# Design review: an antibody Fv against a Streptomyces DUF2690 protein

A tyrosine at the head of a glycine-rich loop marks this site on the target, a DUF2690 domain-containing protein from Streptomyces. All structures and outcomes described here are computed predictions, unverified by measurement.

Target sequence: MAVHRLPRLLAGTLAVLALGVTAPAEASTQAAAAPACKGASCNGKNPNTTGCDKDAVTPAGAVARSAGGGPAVQMRYSKKCNAVWARFESAANSSWRGKLEIKNGKPYVFHASPNYPAYTKMVNAGLATRPCVEHYDGAGGSWACTEKWY

Starting Fv: VH: QVQLQQSGPRLVRPSQTLSLTCAISGDSISKLKPRDSWIRQSPSRGLEWLGRTYKDRGWTNDYAVSVKSRITVNPDTSRNQFTLQLNSVTPEDTALYYCARADYDFKEKRLFKEYWGQGTLVTVSS VL: QSALTQPASVSGSPGQSITISCTGTSSDDVDIEVASWYQQHPDKAPKVLLYEVSKRPSGVSSRFSGSKSGNTASLTISGLQAEDQADYHCSSFDDTNVKVFGGGTKLTVL

Computed backbone of the complex, before any changes:
């Protein structure tokens, strides 16, 4: 039940055969949505317009938060695209900055948005990366990054 | 009232280490959040931020790329001061050196304050 | 060679408004959203006028205002006065919280 679909379709393997054409045309349709990019070809591309965000997860521990609290920045990973990016967990005012730090590379730095959870462009998941967040004050910010690289 | 007082030599020979000190009165160097920086100024390069030290959870330093291999900025908590050490100086390091403290009170959004030392003109020459 | 570009000089007459620009280069890491402006009179240390583009510290006249458009921050001085004659510097922070200054702008009050 569930779900999601009304039981008028449901029914065991027999129902799959009888309704078979309806229920499980499985999924093959969503699995057939090939990624617009993979690995290095995702560098600099938008995870939303490429569809890479559709299978994104946050690896365990890949969440940065300032010591004083505030919005967190998570590192998102798409297995299909083999790409990562950074994302605020929530909307927040633009005095908050996040970054995706790239080991031996130029990070992607971005501001929070009061209207939506802001996010960076992607990089190849083969690179070591980590999320960071800071609240900029007039004296400059102080990055709080995860200790682990991912 | 916070004041920064600079001290150190005004003449340094090439290849030596330039060392300057900035003493803080009216506030603690160990206070969380204020940023304590060194900046220099020359006619040819204008204002040039060199680096900073500050305490957030532990002590942190950030350094400008142009001097990162030669610079150290250290807090001295026992004397309530911070120092600049710049190794292997050349005449291009001749400049007016400033220390500065930037502080921000989150409770009052408009209470940003930045204090500057008096400046020390350092000449690097043989 | 700064990652922040300012005009070398600007001038204006008393009572006028003037604007000084500060533009990040195309290859820069400099975040114009965190830009600051400083005023420096001869033989004096710089004094912060604005931070985070448009915020004024306590004690800074409302004649000084800031804005941004694209990768350019602007300082506007309204009601220009003789004592506004000074050097003006923009600065910002890069992605590692290293501070970068522009080359400076000499303002002459005619």
């Amino acid at each position: 039940m569930a779900v999601h679909r009304l039981p008028r379709l449901l029914a065991g393997t027999l129902a799959v055969l009888a309704l078979g054409v309806t229920a499980p045309a499985e999924a093959s349709t969503q699995a057939a949505a090939a990624p617009a990019c993979k690995g290095a070809s995702c560098n600099g591309k938008n995870p939303n317009t490429t569809g890479c965000d559709k299978d994104a997860v946050t690896p365990a521990g890949a969440v940065a938060r300032s010591a004083g609290g505030g919005p967190a920045v998570q590192m998102r990973y798409s297995k299909k695209c083999n790409a990562v990016w950074a994302r605020f967990e929530s909307a927040a005012n633009s005095s908050w900055r996040g970054k995706l730090e790239i080991k031996n590379g130029k990070p992607y730095v971005f501001h929070a948005s009061p209207n939506y959870p802001a996010y960076t462009k992607m990089v190849n998941a083969g690179l070591a990366t980590r999320p960071c967040v800071e609240h900029y004050d007039g004296a400059g910010g102080s990055w709080a990054c995860t200790e682990k690289w991912y | 009232q916070v004041q920064l007082q600079q001290s150190g030599p005004r003449l340094v020979r090439p290849s030596q280490t330039l060392s300057l000190t900035c003493a803080i009165s009216g506030d603690s160097i160990s206070k969380l959040k204020p940023r304590d920086s060194w900046i220099r100024q020359s006619p040819s390069r204008g204002l040039e931020w060199l680096g900073r030290t500050y305490k957030d959870r532990g002590w942190t330093n950030d350094y400008a790329v142009s001097v990162k291999s030669r610079i150290t900025v250290n807090p001295d908590t026992s004397r309530n001061q911070f120092t600049l050490q710049l190794n292997s100086v050349t005449p291009e390091d001749t400049a007016l050196y400033y220390c500065a403290r930037a502080d921000y009170d989150f409770k009052e959004k408009r209470l940003f304050k930045e204090y500057w030392g008096q400046g020390t003109l350092v000449t690097v020459s043989s | 060679q700064s990652a922040l570009t300012q005009p070398a000089s600007v001038s204006g007459s008393p009572g006028q408004s003037i604007t000084i620009s500060c533009t990040g280069t195309s290859s820069d890491d400099v975040d114009i959203e965190v830009a600051s402006w400083y005023q420096q009179h001869p033989d004096k240390a710089p004094k912060v006028l604005l931070y985070e583009v448009s915020k004024r510290p306590s004690g800074v006249s409302s004649r000084f205002s800031g804005s941004k458009s694209g990768n350019t921050a602007s300082l506007t001085i309204s009601g220009l006065q003789a004592e506004d004659q000074a050097d003006y510097h923009c600065s910002s922070f890069d992605d590692t919280n290293v501070k970068v200054f522009g080359g400076g702008t000499k303002l002459t009050v005619l």

Numbering runs sequentially along each chain, without an antibody scheme. Binder residues are labelled heavy or light, and all others are the target's.

The loop runs from that tyrosine, Tyr136, through Asp137, Gly138, Ala139, Gly140, Gly141 and Ser142 to Trp143. Both antibody chains meet it. The light chain also reaches Arg97, Val109, His111 and Glu134 on the target's strands. Each variant is built on and compared with the reference, the best design so far.

## Heavy CDR3 and the middle of the target loop

For heavy F112L, the predicted affinity is down. Heavy Phe112 lies against Gly138 and Ala139, whereas the leucine variant cannot be placed with confidence. A flat ring probably covers this nearly bare backbone better than a smaller, branched side chain. The starting design remains the reference.

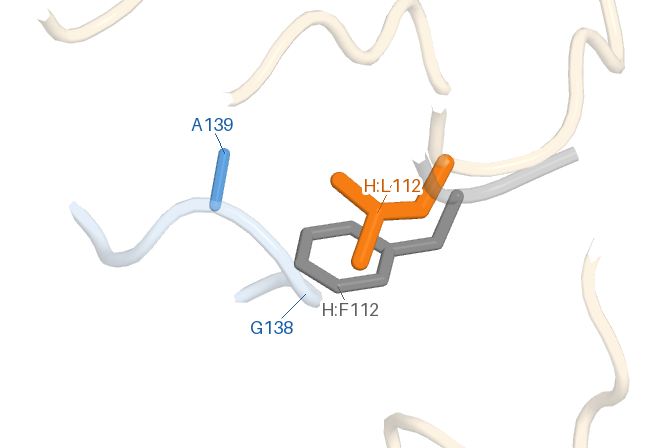
Heavy F112L beside Gly138 and Ala139, with the old side chain gray, the new one orange and target residues blue. These views use one predicted model apiece and draw its polar contacts as dashes; some don't hold up in repeat predictions, and the text doesn't count them.

## The light chain at the strands and Tyr136

Light D95E/N97Y is a large predicted loss for binding. Light Asp95 rests on Pro107 and Val109, and its backbone hydrogen-bonds to Trp143. Light Asn97 hydrogen-bonds to Arg97, Glu134 and the Gly141 backbone. A bulky tyrosine may be unable to copy that compact amide's network, but the variant has no reliable pose and neither substitution is isolated. Both are dropped.

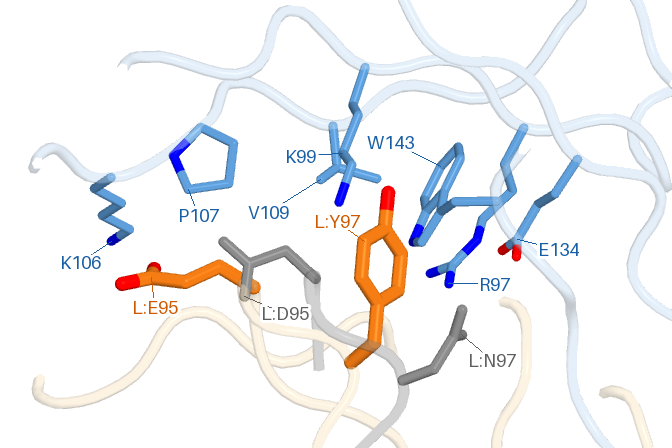
Light D95E/N97Y laid onto the earlier pose, near Arg97, Pro107, Val109, Glu134 and Trp143.

After light V34G/N97M, the binder is expected to lose much affinity relative to the reference, which stands. Glycine removes the side chain with which light Val34 meets Tyr136, and methionine lacks the hydrogen-bonding amide of light Asn97. Either could be responsible, and the new contacts are uncertain.

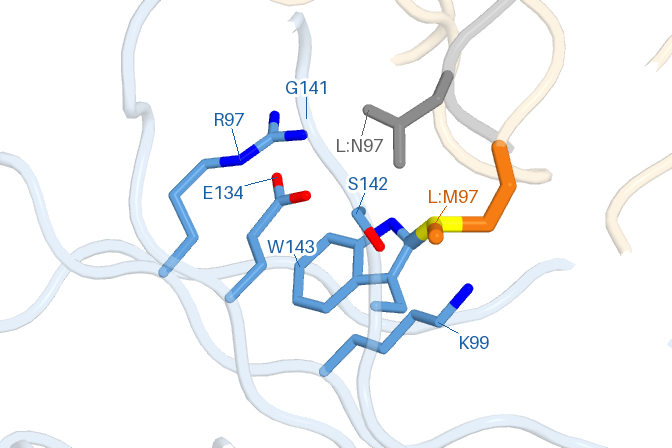
Light N97M among Arg97, Glu134, Gly141 and their neighbours.

The modelled effect of heavy F112L with light D29W/F93N is a large reduction in binding, and the set is discarded. Besides repeating an unfavorable leucine, it removes the charge that pairs light Asp29 with Lys106 and the ring that light Phe93 lays over Tyr136, Ala139 and Gly140. No dependable structure emerges, so the cost of each light substitution is unknown.

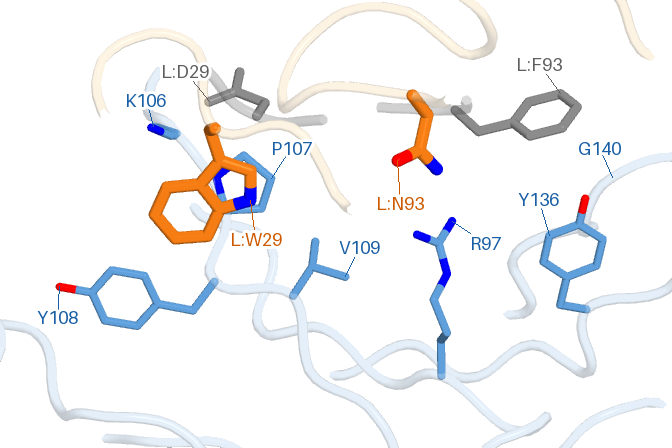
Light D29W/F93N overlaid on the earlier pose, with Lys106, Tyr136 and Gly140 among the residues drawn.

## Both chains around the target loop

With heavy Y104H and light D31G, the binder is predicted to rank below the reference, so neither is kept. Heavy Tyr104 leans on Asp137, while light Asp31 forms a salt bridge with Arg97 and a hydrogen bond with His111. The variant's placement is unresolved. Glycine might loosen light CDR1, or histidine might fit Asp137 less well.

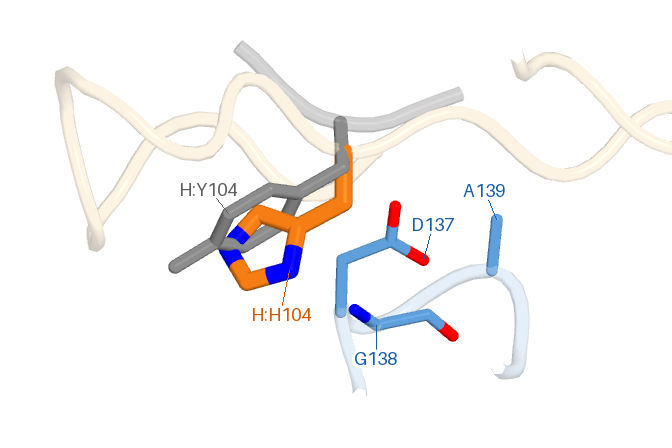
Heavy Y104H laid onto the earlier pose beside Asp137, Gly138 and Ala139.

For heavy R57K with light D28S/F93R, computed affinity is sharply down, and the reference holds. Heavy Arg57 touches Ala67, and light Asp28 only grazes Lys106. The most drastic change chemically puts a charge where light Phe93 covers the loop. That is a plausible cause, though the combined substitutions and an uncertain pose leave it unproven.

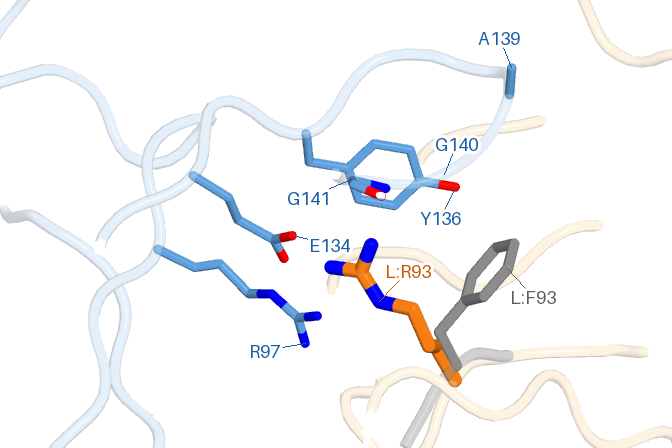
Light F93R overlaid on the earlier pose, near Arg97, Tyr136, Ala139 and Gly140.

Heavy F112I is a large loss for predicted binding and is rejected. The ring's contact with Gly138 and Ala139 again gives way to no trustworthy pose. Both leucine and isoleucine fall short, suggesting that this position needs the size or flatness of phenylalanine as well as its hydrophobicity.

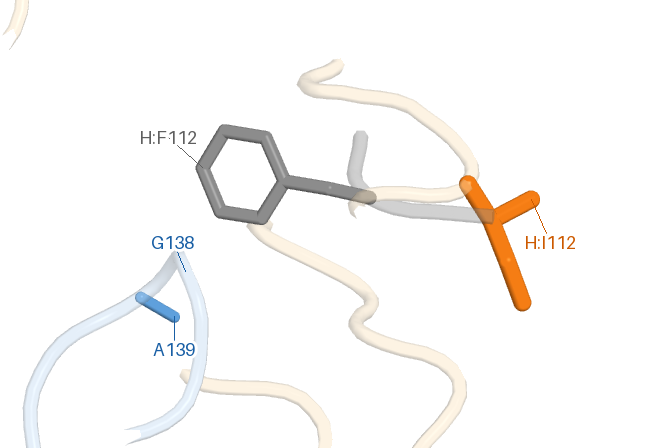
Heavy F112I next to Gly138 and Ala139.

## Light CDR1, light CDR3 and the Ala67 contact

After light V34L, the model shows a gain in affinity, and this variant becomes the reference. Light Leu34 keeps valine's contact with Tyr136 and also reaches Arg97. The longer nonpolar side chain probably fills space between them.

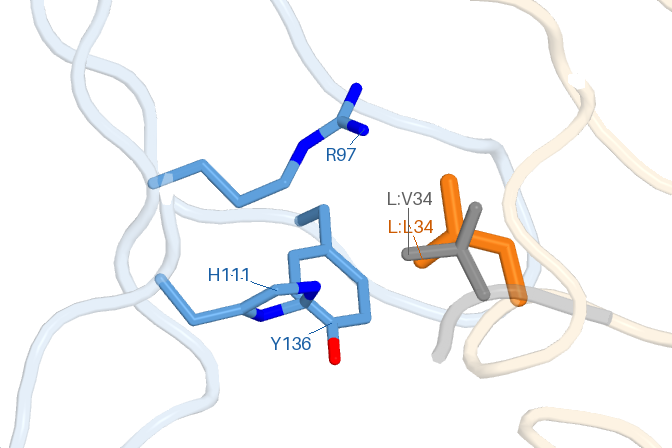
Light V34L with Arg97, His111 and Tyr136.

The predicted effect of heavy R57G with light D95V is a reduction in binding, so the pair is set aside. Heavy Gly57 loses the contact with Ala67. Light Val95 still sits on Pro107 and Val109, but the backbone hydrogen bond to Trp143 is gone. Valine has the same backbone groups as aspartate, so that loss suggests a local displacement.

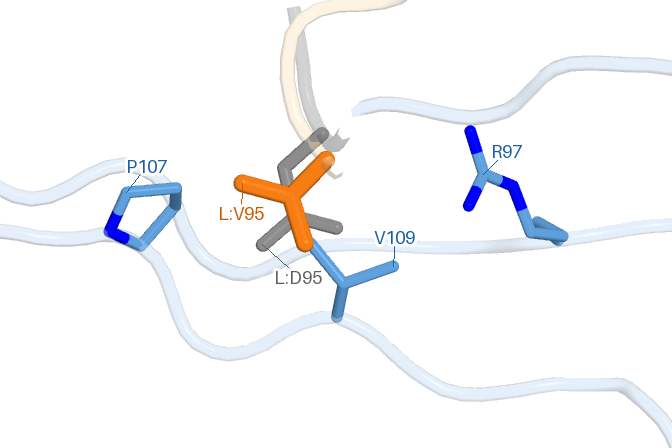
Light D95V near Arg97, Pro107 and Val109.

With heavy R57S and light L34H/S36R, the binder is expected to rank far below the reference, and light Leu34 stays. The variant shortens the side chain at Ala67, puts a polar ring where leucine meets Arg97 and Tyr136, and replaces light Ser36, which has no lasting target contact, with a long cation. Crowding is possible, but no reliable pose is available to show it.

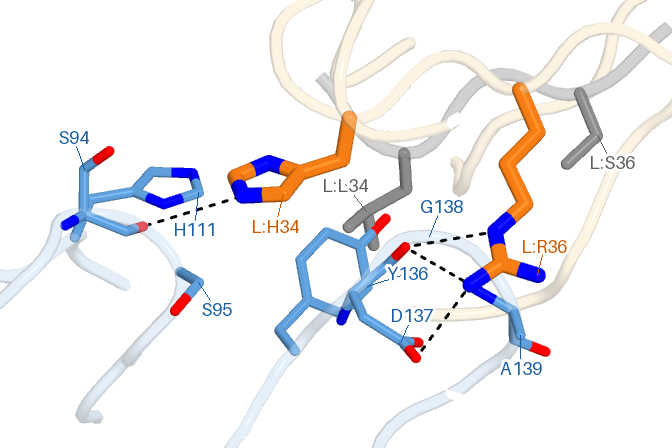
Light L34H/S36R with Ser95, His111, Tyr136, Asp137 and nearby target residues.

## The heavy chain from Asp137 to Gly141

For heavy Y104T with light D31S, predicted affinity is about flat, and the reference is unchanged. Heavy Thr104 stays against Asp137 and hydrogen-bonds to it, replacing the tyrosine's bond to the Gly138 backbone. Light Ser31 merely brushes Arg97 and His111, and light Glu52 leaves Tyr136. Either the gains and losses cancel, or the light Asp31 salt bridge contributes little.

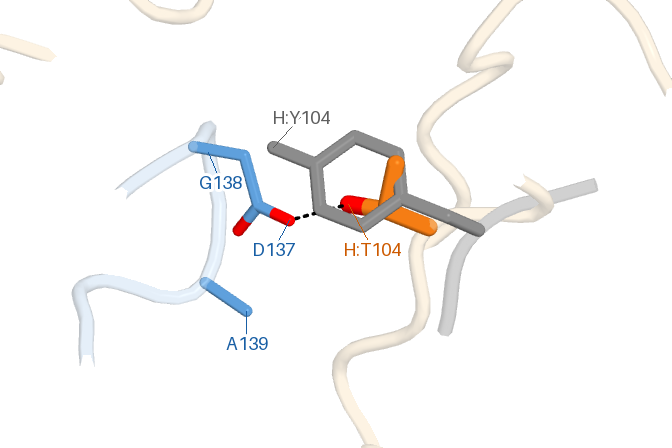
Heavy Y104T beside Asp137, Gly138 and Ala139.

Heavy R35K/F106K is a large predicted gain for binding and becomes the reference. Heavy Arg35 contacts Ala139 and the Gly141 backbone; the lysine instead forms a salt bridge with Asp137 and bonds to the Gly140 backbone. Heavy Phe106, initially against His135 and Asp137, has no stable contact by this stage, nor does its replacement.

The pose shifts as well. Heavy Arg52 moves its hydrogen bond from Gly141 to Gly140, heavy Arg110 settles on Tyr136 and Asp137, and heavy Tyr54 and heavy Ala102 lose their packing on Ser142 and Ala139, respectively. The new charge pair is an attractive explanation, but neither substitution is tested alone.

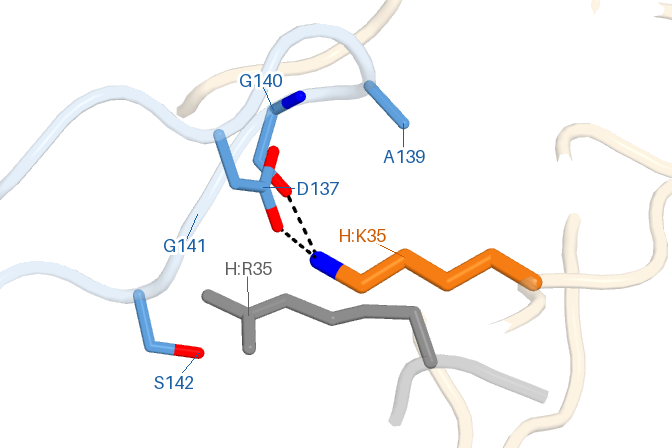
Heavy R35K facing Asp137, Ala139, Gly140, Gly141 and Ser142.

After heavy R52N with light E33L, computed affinity falls far below that of the reference, and both are dropped. Heavy Arg52 hydrogen-bonds to the backbone of Ala139 and Gly140, while the shorter asparagine makes no sustained contact. Light Leu33 meets His111 as glutamate does, and heavy Asp62 gains a bond to Ser142. The contacts point toward arginine's lost reach, although a cost from the leucine cannot be excluded.

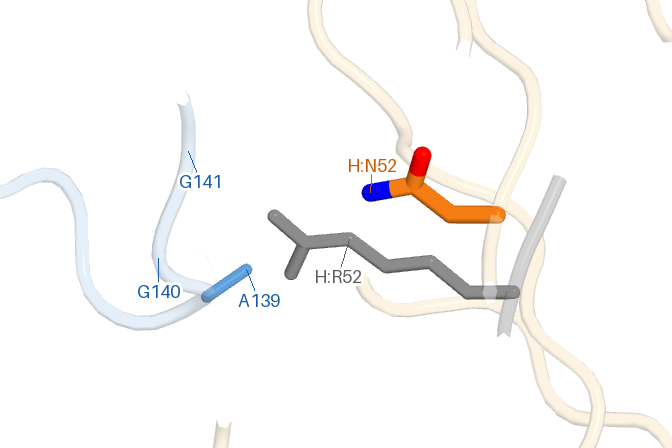
Heavy R52N near Ala139, Gly140 and Gly141.

The modelled effect of heavy D103G/Y104L/R110L is an improvement in binding, and all three carry forward. In the outgoing reference, neither heavy Asp103 nor heavy Tyr104 steadily engages the target. Now heavy Gly103 skims Asp137 and Ala139, and heavy Leu104 presses on Asp137. Heavy Leu110 gives up arginine's contacts with Tyr136, Asp137 and Gly138.

The pose moves again: heavy Lys35 trades its salt bridge and Gly140 bond for contact with Ala139, heavy Arg52 returns from Gly140 to Gly141, and heavy Tyr54 regains its packing against Ser142. The salt bridge therefore looks dispensable. The loop may seat better overall, but no single contact explains the gain.

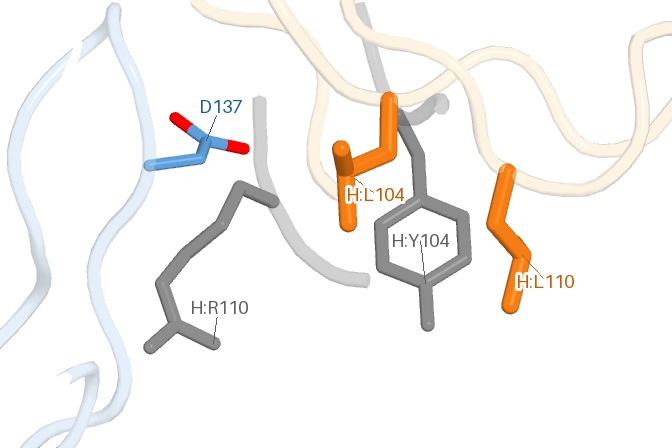
Heavy Y104L/R110L near Asp137, with the old binder laid onto the new pose.

## Heavy CDR2 and light CDR3 at Ser142 and Trp143

With heavy T60K and light D94T, the binder is predicted to rank above the reference and replaces it. Heavy Thr60 has no persistent contact, whereas the longer lysine hydrogen-bonds to Ser142. Light Thr94 keeps the backbone bond that aspartate makes to Arg97. The added bond may help, but so may an indirect effect on light CDR3.

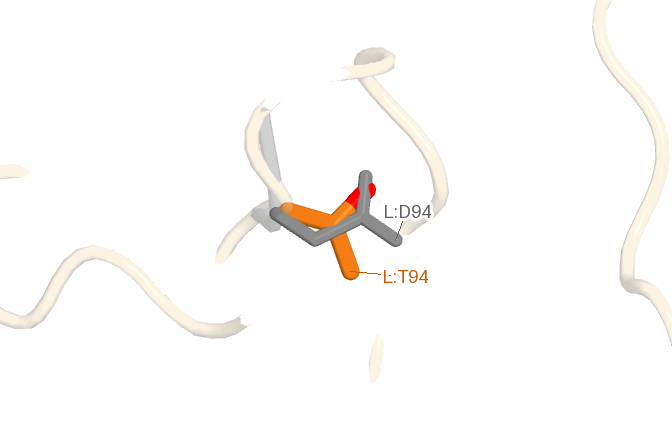
Light D94T, with no target residue close enough to be drawn.

For light E33N/D95V/T96D, expected affinity is roughly level, so the reference stays. Light Asn33 retains contact with His111 and adds a hydrogen bond, while light Asp96 loses threonine's faint touch on Trp143. Light Val95 preserves both the Val109 contact and the backbone bond to Trp143. Valine thus seems tolerable here, and the earlier loss involving it may reflect heavy R57G or the different background.

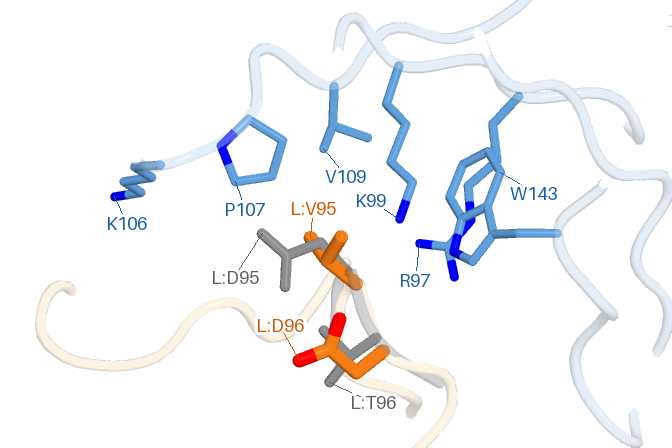
Light D95V/T96D near Lys106, Pro107, Val109 and Trp143.

## The whole interface

The best design carries heavy R35K/T60K/D103G/Y104L/F106K/R110L and light V34L/D94T. It is predicted to bind far better than the start, and its interface is modelled with confidence.

Final Fv: VH: QVQLQQSGPRLVRPSQTLSLTCAISGDSISKLKPKDSWIRQSPSRGLEWLGRTYKDRGWKNDYAVSVKSRITVNPDTSRNQFTLQLNSVTPEDTALYYCARAGLDKKEKLLFKEYWGQGTLVTVSS VL: QSALTQPASVSGSPGQSITISCTGTSSDDVDIELASWYQQHPDKAPKVLLYEVSKRPSGVSSRFSGSKSGNTASLTISGLQAEDQADYHCSSFTDTNVKVFGGGTKLTVL

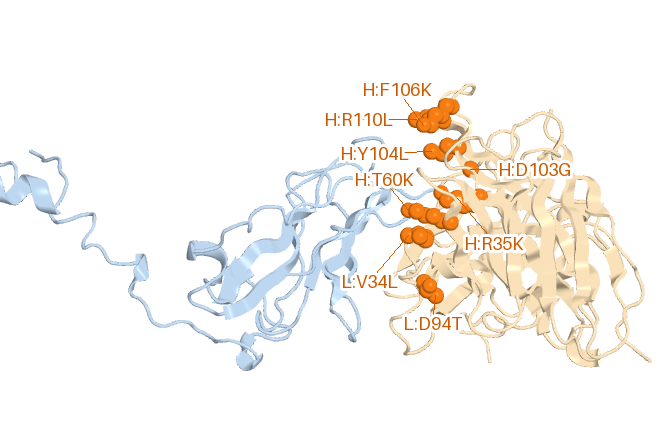
The final complex, with the target pale blue, the binder pale orange and side chains that differ from the start as orange spheres.

The predictions favor aromatic rings over the small residues from Gly138 to Gly140. The evidence is direct for heavy Phe112 and rests on combined substitutions for light Phe93. They also favor a long hydrogen-bond donor, heavy Arg52, at the loop backbone, and polar groups around Ser142 from heavy Tyr54, heavy Asp56 and heavy Lys60. Heavy Lys35 by Ala139 and heavy Leu104 by Asp137 belong to favorable sets, and position 104 need not be aromatic.

On the light side, the favored arrangement has leucine at position 34 spanning Arg97 and Tyr136, and a compact amide at position 97 linking Arg97, Glu134 and Gly141. Light positions 94 and 95 hydrogen-bond through their backbones and appear more permissive, as do the side-chain contacts at light 31 and 33.

The predictions argue most directly against branched aliphatic replacements for heavy Phe112. With less certainty, they discourage polar or charged replacements for light Phe93, bulky ones for light Asn97, glycine or histidine at light 34, and shortening heavy Arg52 or heavy Arg57.